# Mutating a minibinder against FolD

The binder covers a patch of helices, strands and loops on bifunctional protein FolD from Lactobacillaceae. This surface mixes exposed hydrophobic side chains with charged groups and glycine-rich stretches of backbone.

Target sequence: MAEIIDGRTIAKELRTAVSQQTERLAQVGVKAGLAVILVGDDPASQIYVRNKERAAKKVGVVAETLHYPTTVTQAELLTKIDYLNQNPTVDAILVQSPLPAHINEETIQAAISPAKDVDGFHPENIGRLFAGRNEFYPVANTPRGVMTMLAHEGVSLDGKNAVVIGRSILVGRPMFALLAKAGATVSLLHRGTPSALKRQLVQAADIVVVAAGHPNLLKGEDIKPGAVVIDVGINRMDDGSLVGDVDFQAVSQLASKITPVPGGVGPMTIATLLETTVELAARHHGIELEQGWQNI

Starting minibinder, 78 residues: EVKFTEEEIEKIREASEKLKAANKELAEELLEVAEDSDKFAAVMSRAIKTIGRIIKEPGMEEVVETLLDKFFEVYPQF

Modelled complex:
Amino acid sequence: MAEIIDGRTIAKELRTAVSQQTERLAQVGVKAGLAVILVGDDPASQIYVRNKERAAKKVGVVAETLHYPTTVTQAELLTKIDYLNQNPTVDAILVQSPLPAHINEETIQAAISPAKDVDGFHPENIGRLFAGRNEFYPVANTPRGVMTMLAHEGVSLDGKNAVVIGRSILVGRPMFALLAKAGATVSLLHRGTPSALKRQLVQAADIVVVAAGHPNLLKGEDIKPGAVVIDVGINRMDDGSLVGDVDFQAVSQLASKITPVPGGVGPMTIATLLETTVELAARHHGIELEQGWQNI
Amino acid sequence: EVKFTEEEIEKIREASEKLKAANKELAEELLEVAEDSDKFAAVMSRAIKTIGRIIKEPGMEEVVETLLDKFFEVYPQF
Repeated sequence: MAEIIDGRTIAKELRTAVSQQTERLAQVGVKAGLAVILVGDDPASQIYVRNKERAAKKVGVVAETLHYPTTVTQAELLTKIDYLNQNPTVDAILVQSPLPAHINEETIQAAISPAKDVDGFHPENIGRLFAGRNEFYPVANTPRGVMTMLAHEGVSLDGKNAVVIGRSILVGRPMFALLAKAGATVSLLHRGTPSALKRQLVQAADIVVVAAGHPNLLKGEDIKPGAVVIDVGINRMDDGSLVGDVDFQAVSQLASKITPVPGGVGPMTIATLLETTVELAARHHGIELEQGWQNI
Repeated sequence: EVKFTEEEIEKIREASEKLKAANKELAEELLEVAEDSDKFAAVMSRAIKTIGRIIKEPGMEEVVETLLDKFFEVYPQF
């Protein structure tokens, strides 16, 4: 039976470290600032934004939500983003998806300063990630959170064989880049990968990250015994239950370590968002944070 | 199975009562969340809409915290 990678506990440890860091920044007059742009009245978007505000408050990040009606124009949003880019009290800017159809999300993401791009969506930061740059830059929160979990669990990546299933800009592509930077041999699989090749590559993998959005895609017989399995998928079933992309019961019998759904990767995303916010705040004020300042 | 505690259900009922004059439909929807609490995950789509609307209501802060705690026990997010 696999050891469970408990994302709730790891996220709590990370939030505690962030809270201690915001206290240290406050002692020298620095208050980390997070601006959240919310457009329209989508109930799910409001829930996610409120939770980001809650989480920020609990760790000492000053969060402000800028709520606009659905009728706001792209030009008006770009003007507000320019203001936030120039505002020294704002260290991190994010725009809650989805945006109304008349607003181009890519245009909005590219308008956020790379120095405040807490979601890691700005092309400059994506370029730094792809290039494996060693300086600090924001990275998408979910894949960064996965790397934190792997490090927390003592999973060695250098020289290991890794498979990422799913190639989205949100998870799969950043995971490919992060694992390669860490010294893994990485295969990026997707719907176009022939089944026989997928089976061969997954069966050879020491680490398998699944972010396909397909319930129970990864089966027990697909992995080699002792693999580390990271389930990024969150799928809502007709009965309202949540399942991941991994057949948890079957895979946990062969894996050495496995994330559950819920309680695995998901909790890491907001904790990582706040981690990045504090790092940006420190950077904007010329304060160096030691490598590994999170001590988790 | 995620369930509301007796104390949490009472908070939800109190919030529904406060909301009746301003928004009867929403007050009734909120009360249904309390009465169907053992089904919370199963009716998530409806719960999302109710929570999203309650977030905007003044004076609902305590019940919003309760609802969000339960929501994110079920749906860890992005």

All structures and binding changes here are computed, not measured. Each variant is made from the current lead, the best design so far, and compared with it.

## Glu73Phe

Binder Glu73, in helix 4, makes a backbone hydrogen bond with target Arg8. The predicted effect of phenylalanine here is unfavorable, and the mutation is dropped. The variant has no reliable docked position, so the cause is uncertain, though an acid may suit the neighboring arginine better.

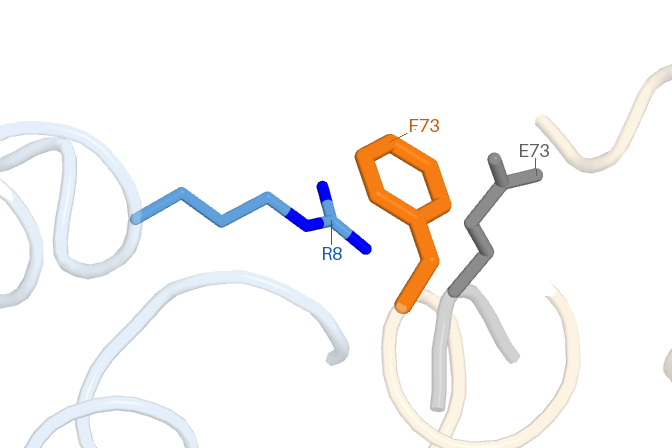
Glu73Phe near target Arg8, with the old side chain gray, the new one orange and the target blue, as in all close-ups. Only one of the repeated predictions is pictured each time, with dashes for its possible hydrogen bonds; a bond that most other predictions lack is treated as absent in the text.

## Gln77Glu

Binder Gln77, in the C-terminal loop, rests against target Tyr48. With glutamate, the binder should bind more avidly, and this variant becomes the current lead.

The binder shifts. Glu77 lies against target Ile234, Pro262, Gly266 and Pro267 and hydrogen-bonds to the Gly263 backbone. A carboxylate accepts hydrogen bonds well, which probably suits this loop. Elsewhere, binder Glu61 gains a salt bridge to target Arg50, while binder Lys56 loses one to target Asp41.

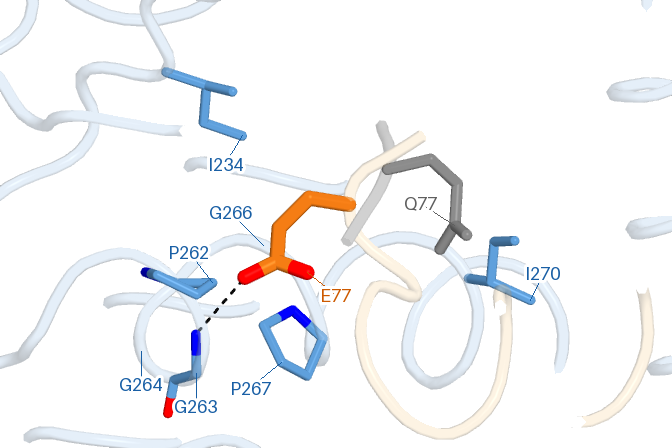
Gln77Glu with target Ile234, Pro262, Gly263, Gly266 and Pro267.

## Glu73Leu

In the current lead, binder Glu73 only grazes target Arg8. The leucine variant shows a computed loss in affinity and is set aside. Leu73 also just brushes Arg8, and the Glu61 bridge to target Arg50 disappears. Both hydrophobic replacements fare worse, suggesting that charge or polarity matters here.

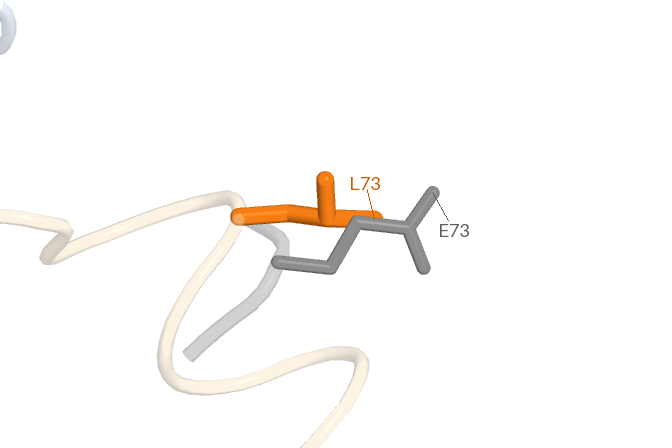
Glu73Leu, with the old binder laid onto the new pose.

## Gly52Phe

Binder Gly52, in helix 3, lightly touches target Pro43 and Ile47. With phenylalanine, the interface is predicted to become much weaker, so glycine stays. No convincing pose emerges, probably because the ring has no room between the binder's helix and the target's.

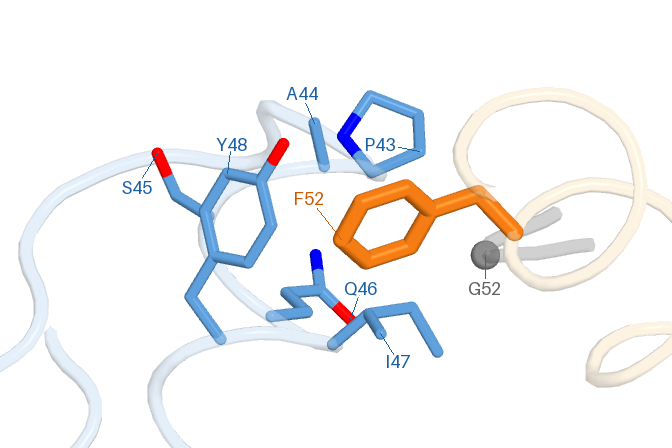
Gly52Phe laid onto the earlier design's pose, beside target Pro43 through Tyr48.

## Glu61Asp

Binder Glu61, in helix 4, forms a salt bridge with target Arg50. Predicted affinity after the change to aspartate is reduced, and glutamate remains. The variant's placement is uncertain. Aspartate keeps the charge but is one carbon shorter, so it may not reach the arginine.

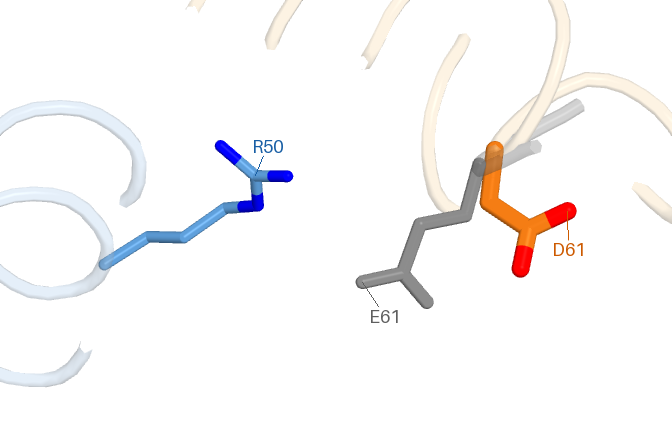
Glu61Asp beside target Arg50.

## Ser16Thr

Binder Ser16, in helix 1, has no lasting contact with the target. The computed effect of threonine is strongly favorable, and it joins Glu77 in the current lead.

Thr16 makes no steady contact either. Binder Val2, Ala42 and Ser45 gain contacts with target Arg8, Ser241 and Arg236, respectively, while binder Glu65 loses its bridge to target Arg54. The added methyl group may adjust the binder's own packing, but that is conjecture.

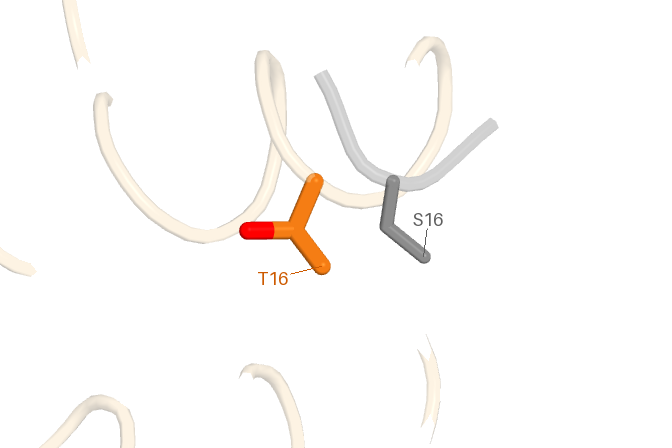
Ser16Thr, with no target residue close enough to draw.

## Ala42Asn

Binder Ala42, in helix 3, sits against target Gly240 and Ser241. The asparagine variant should bind about as avidly as the current lead, which is retained. Asn42 keeps both contacts and hydrogen-bonds to the Ser241 backbone, but binder Ser45 and Tyr75 lose backbone hydrogen bonds with the target. Gains and losses may cancel.

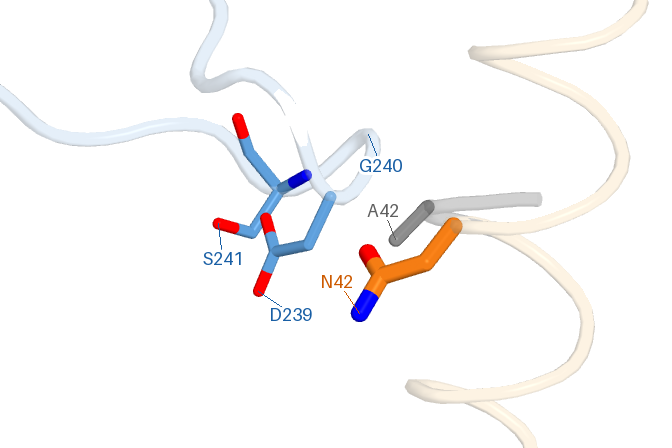
Ala42Asn beside target Asp239, Gly240 and Ser241.

## Ala42Arg

Arginine now replaces the same alanine beside target Gly240 and Ser241. The model finds essentially no change in affinity, and alanine stays. Arg42 touches the same residues, so this position seems open enough for side chains of very different sizes.

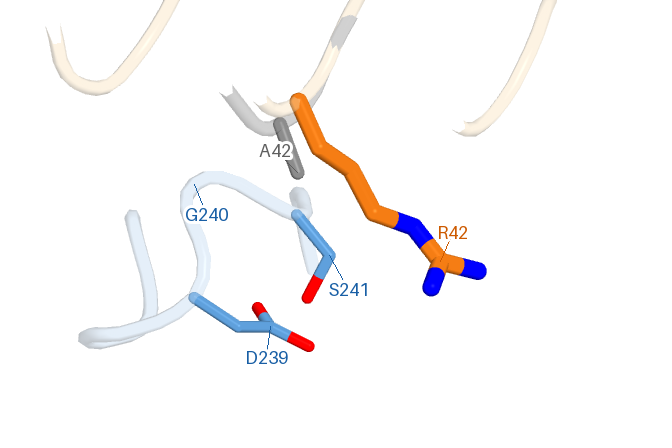
Ala42Arg beside target Asp239, Gly240 and Ser241.

## Phe78Leu

The binder's last residue, Phe78, leans on target Tyr48 and Leu242. With leucine, the interface is expected to become stronger, and the mutation is carried forward.

Leu78 keeps both partners. Binder Ile48 gains contact with target Ala44 and Tyr48, and binder Ser45 adds a hydrogen bond to target Arg236. A smaller hydrophobic side chain may let helix 3 settle closer.

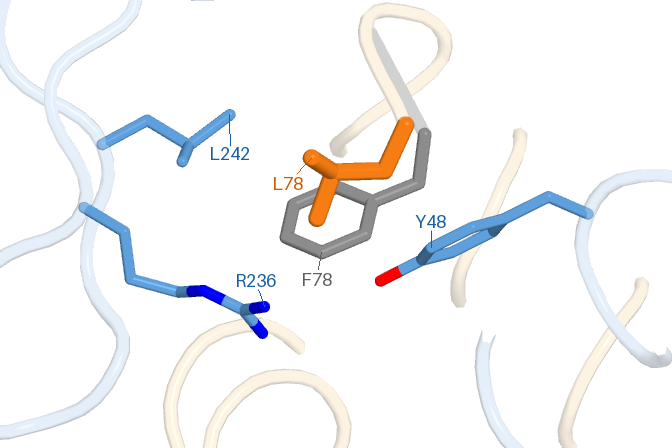
Phe78Leu with target Tyr48, Arg236 and Leu242.

## Arg46Val

Binder Arg46, in helix 3, lies against target Asp239. Modelled affinity with valine is sharply reduced, so the current lead stands. Val46 makes no steady contact, and binder Ala42 loses target Gly240 and Ser241. A nonpolar side chain probably offers little to this polar turn.

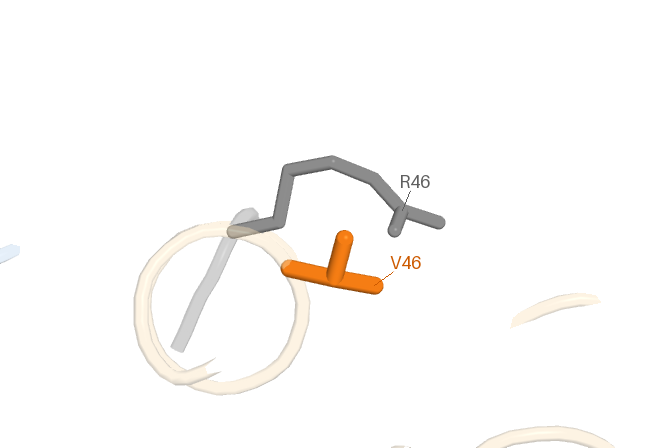
Arg46Val, with the old binder laid onto the new pose.

## Tyr75Phe

Binder Tyr75, in the C-terminal loop, nestles against target Ser241, Leu242 and Pro262 and hydrogen-bonds to the Leu242 backbone. The predicted effect of phenylalanine is strongly unfavorable, and tyrosine is kept. Phe75 holds none of these contacts steadily. Only the hydroxyl has been removed, so its hydrogen bond likely anchors the ring.

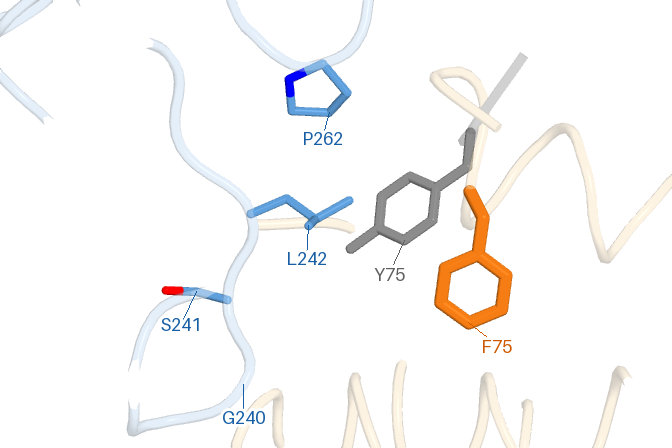
Tyr75Phe with target Gly240, Ser241, Leu242 and Pro262.

## Arg46Tyr

Tyrosine now replaces binder Arg46, the neighbor of target Asp239. This binder should bind far less avidly and is discarded. Like valine, Tyr46 finds no lasting partner, and binder Ala42 again loses its contacts. The rigid ring may be unable to present its hydroxyl to the turn.

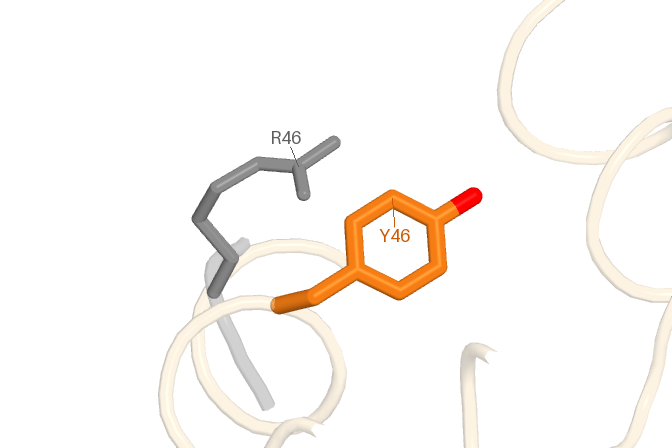
Arg46Tyr, with the old binder laid onto the new pose.

## Arg46Ser

Serine takes the place of binder Arg46 next to target Asp239. Computed affinity shows no real change, and arginine remains. Ser46 hydrogen-bonds to the backbone of target Asp239 and Gly240. Positive charge therefore seems dispensable, provided a polar side chain can engage the turn.

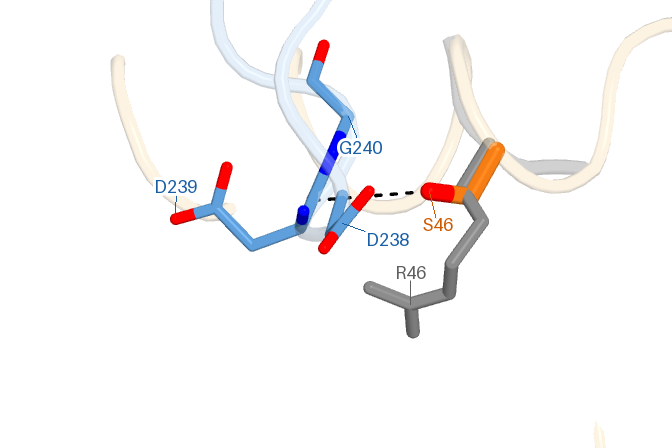
Arg46Ser beside target Asp238, Asp239 and Gly240.

## Glu1Val

Binder Glu1, at the N-terminus, skims target Arg8. With valine, the modelled interface is neither stronger nor weaker, so the current lead is unchanged. Val1 is equally peripheral, which probably explains the tolerance.

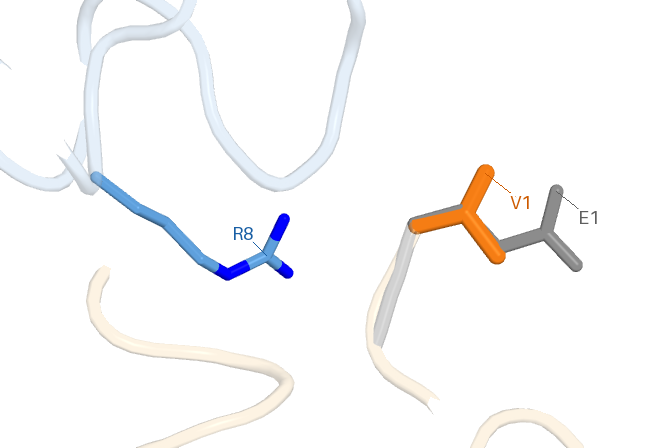
Glu1Val near target Arg8.

## Pro76Asp

Binder Pro76, in the C-terminal loop, sits against target Pro267. Predicted affinity with aspartate is greatly reduced, and proline stays. No dependable pose is found. Proline may both supply a nonpolar contact and hold the loop in shape between Tyr75 and Glu77.

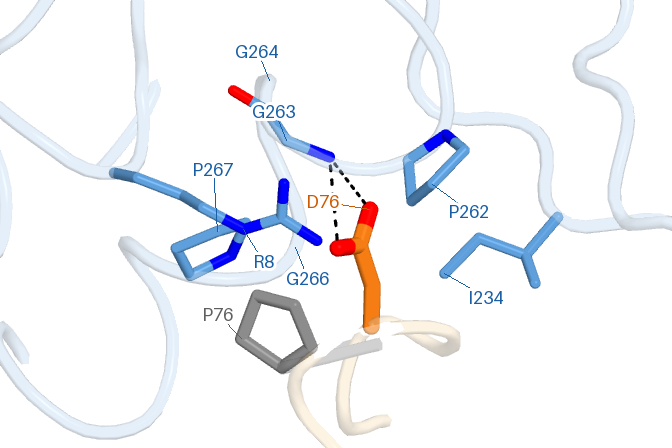
Pro76Asp with target Arg8, Ile234, Pro262, Gly263 and Pro267.

## Glu77Gly

Binder Glu77 contacts target Ile234, Leu242, Pro262 and Gly266 and hydrogen-bonds to the Gly263 backbone. The computed effect of glycine is strongly unfavorable, so glutamate is retained.

Gly77 barely reaches target Gly266 and Pro267, the binder shifts, and its Ser45 loses hydrogen bonds to target Arg236 and Gly240. Removing the side chain likely frees an anchor that also steadies helix 3.

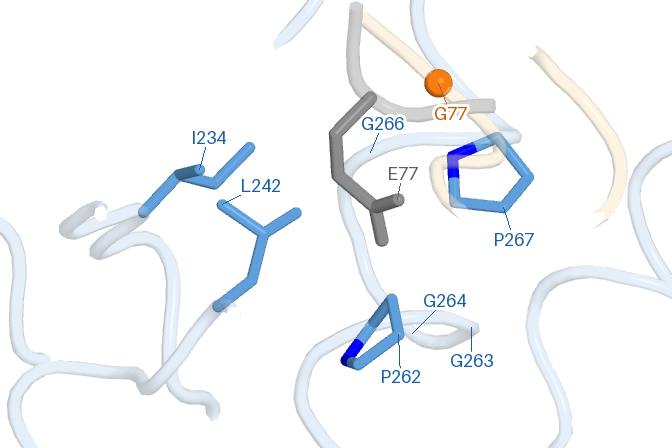
Glu77Gly with target Ile234, Leu242, Pro262, Gly263, Gly266 and Pro267.

## The final design

The best design is Ser16Thr + Gln77Glu + Phe78Leu. It is predicted to bind far better than the starting binder, with a confidently modelled interface.

Final sequence: EVKFTEEEIEKIREATEKLKAANKELAEELLEVAEDSDKFAAVMSRAIKTIGRIIKEPGMEEVVETLLDKFFEVYPEL

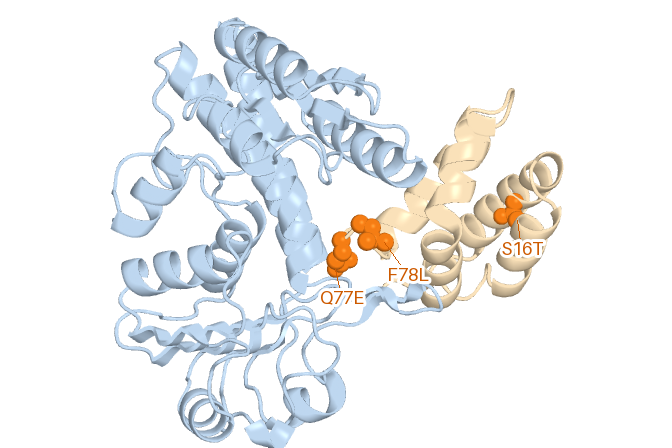
The final complex, with the target pale blue, the binder pale orange and the mutated side chains as orange spheres.

## What this target wants

The predictions favor a well-anchored C-terminal loop on the binder: Tyr75 with its hydroxyl at the target's Leu242 backbone, Pro76 against target Pro267, Glu77 at the target's Gly263 backbone, and leucine rather than phenylalanine at position 78.

Along the binder's helices, Ile48, Ile55, Leu68 and Phe72 surround target Ile47, while Glu61 and Glu65 pair with target Arg50 and Asp69 with target Arg54. Of these, only Glu61 is tested by mutation, and its length appears to matter. The predictions also favor glycine at binder position 52, arginine or serine at 46, glutamate at 73 and, for unclear reasons, threonine at 16. Positions 1 and 42 tolerate the changes tried.

The modelling argues against bulk at binder position 52, valine or tyrosine at 46, hydrophobic residues at 73, a shorter acid at 61, and removing the hydroxyl of Tyr75, the ring of Pro76 or the side chain of Glu77.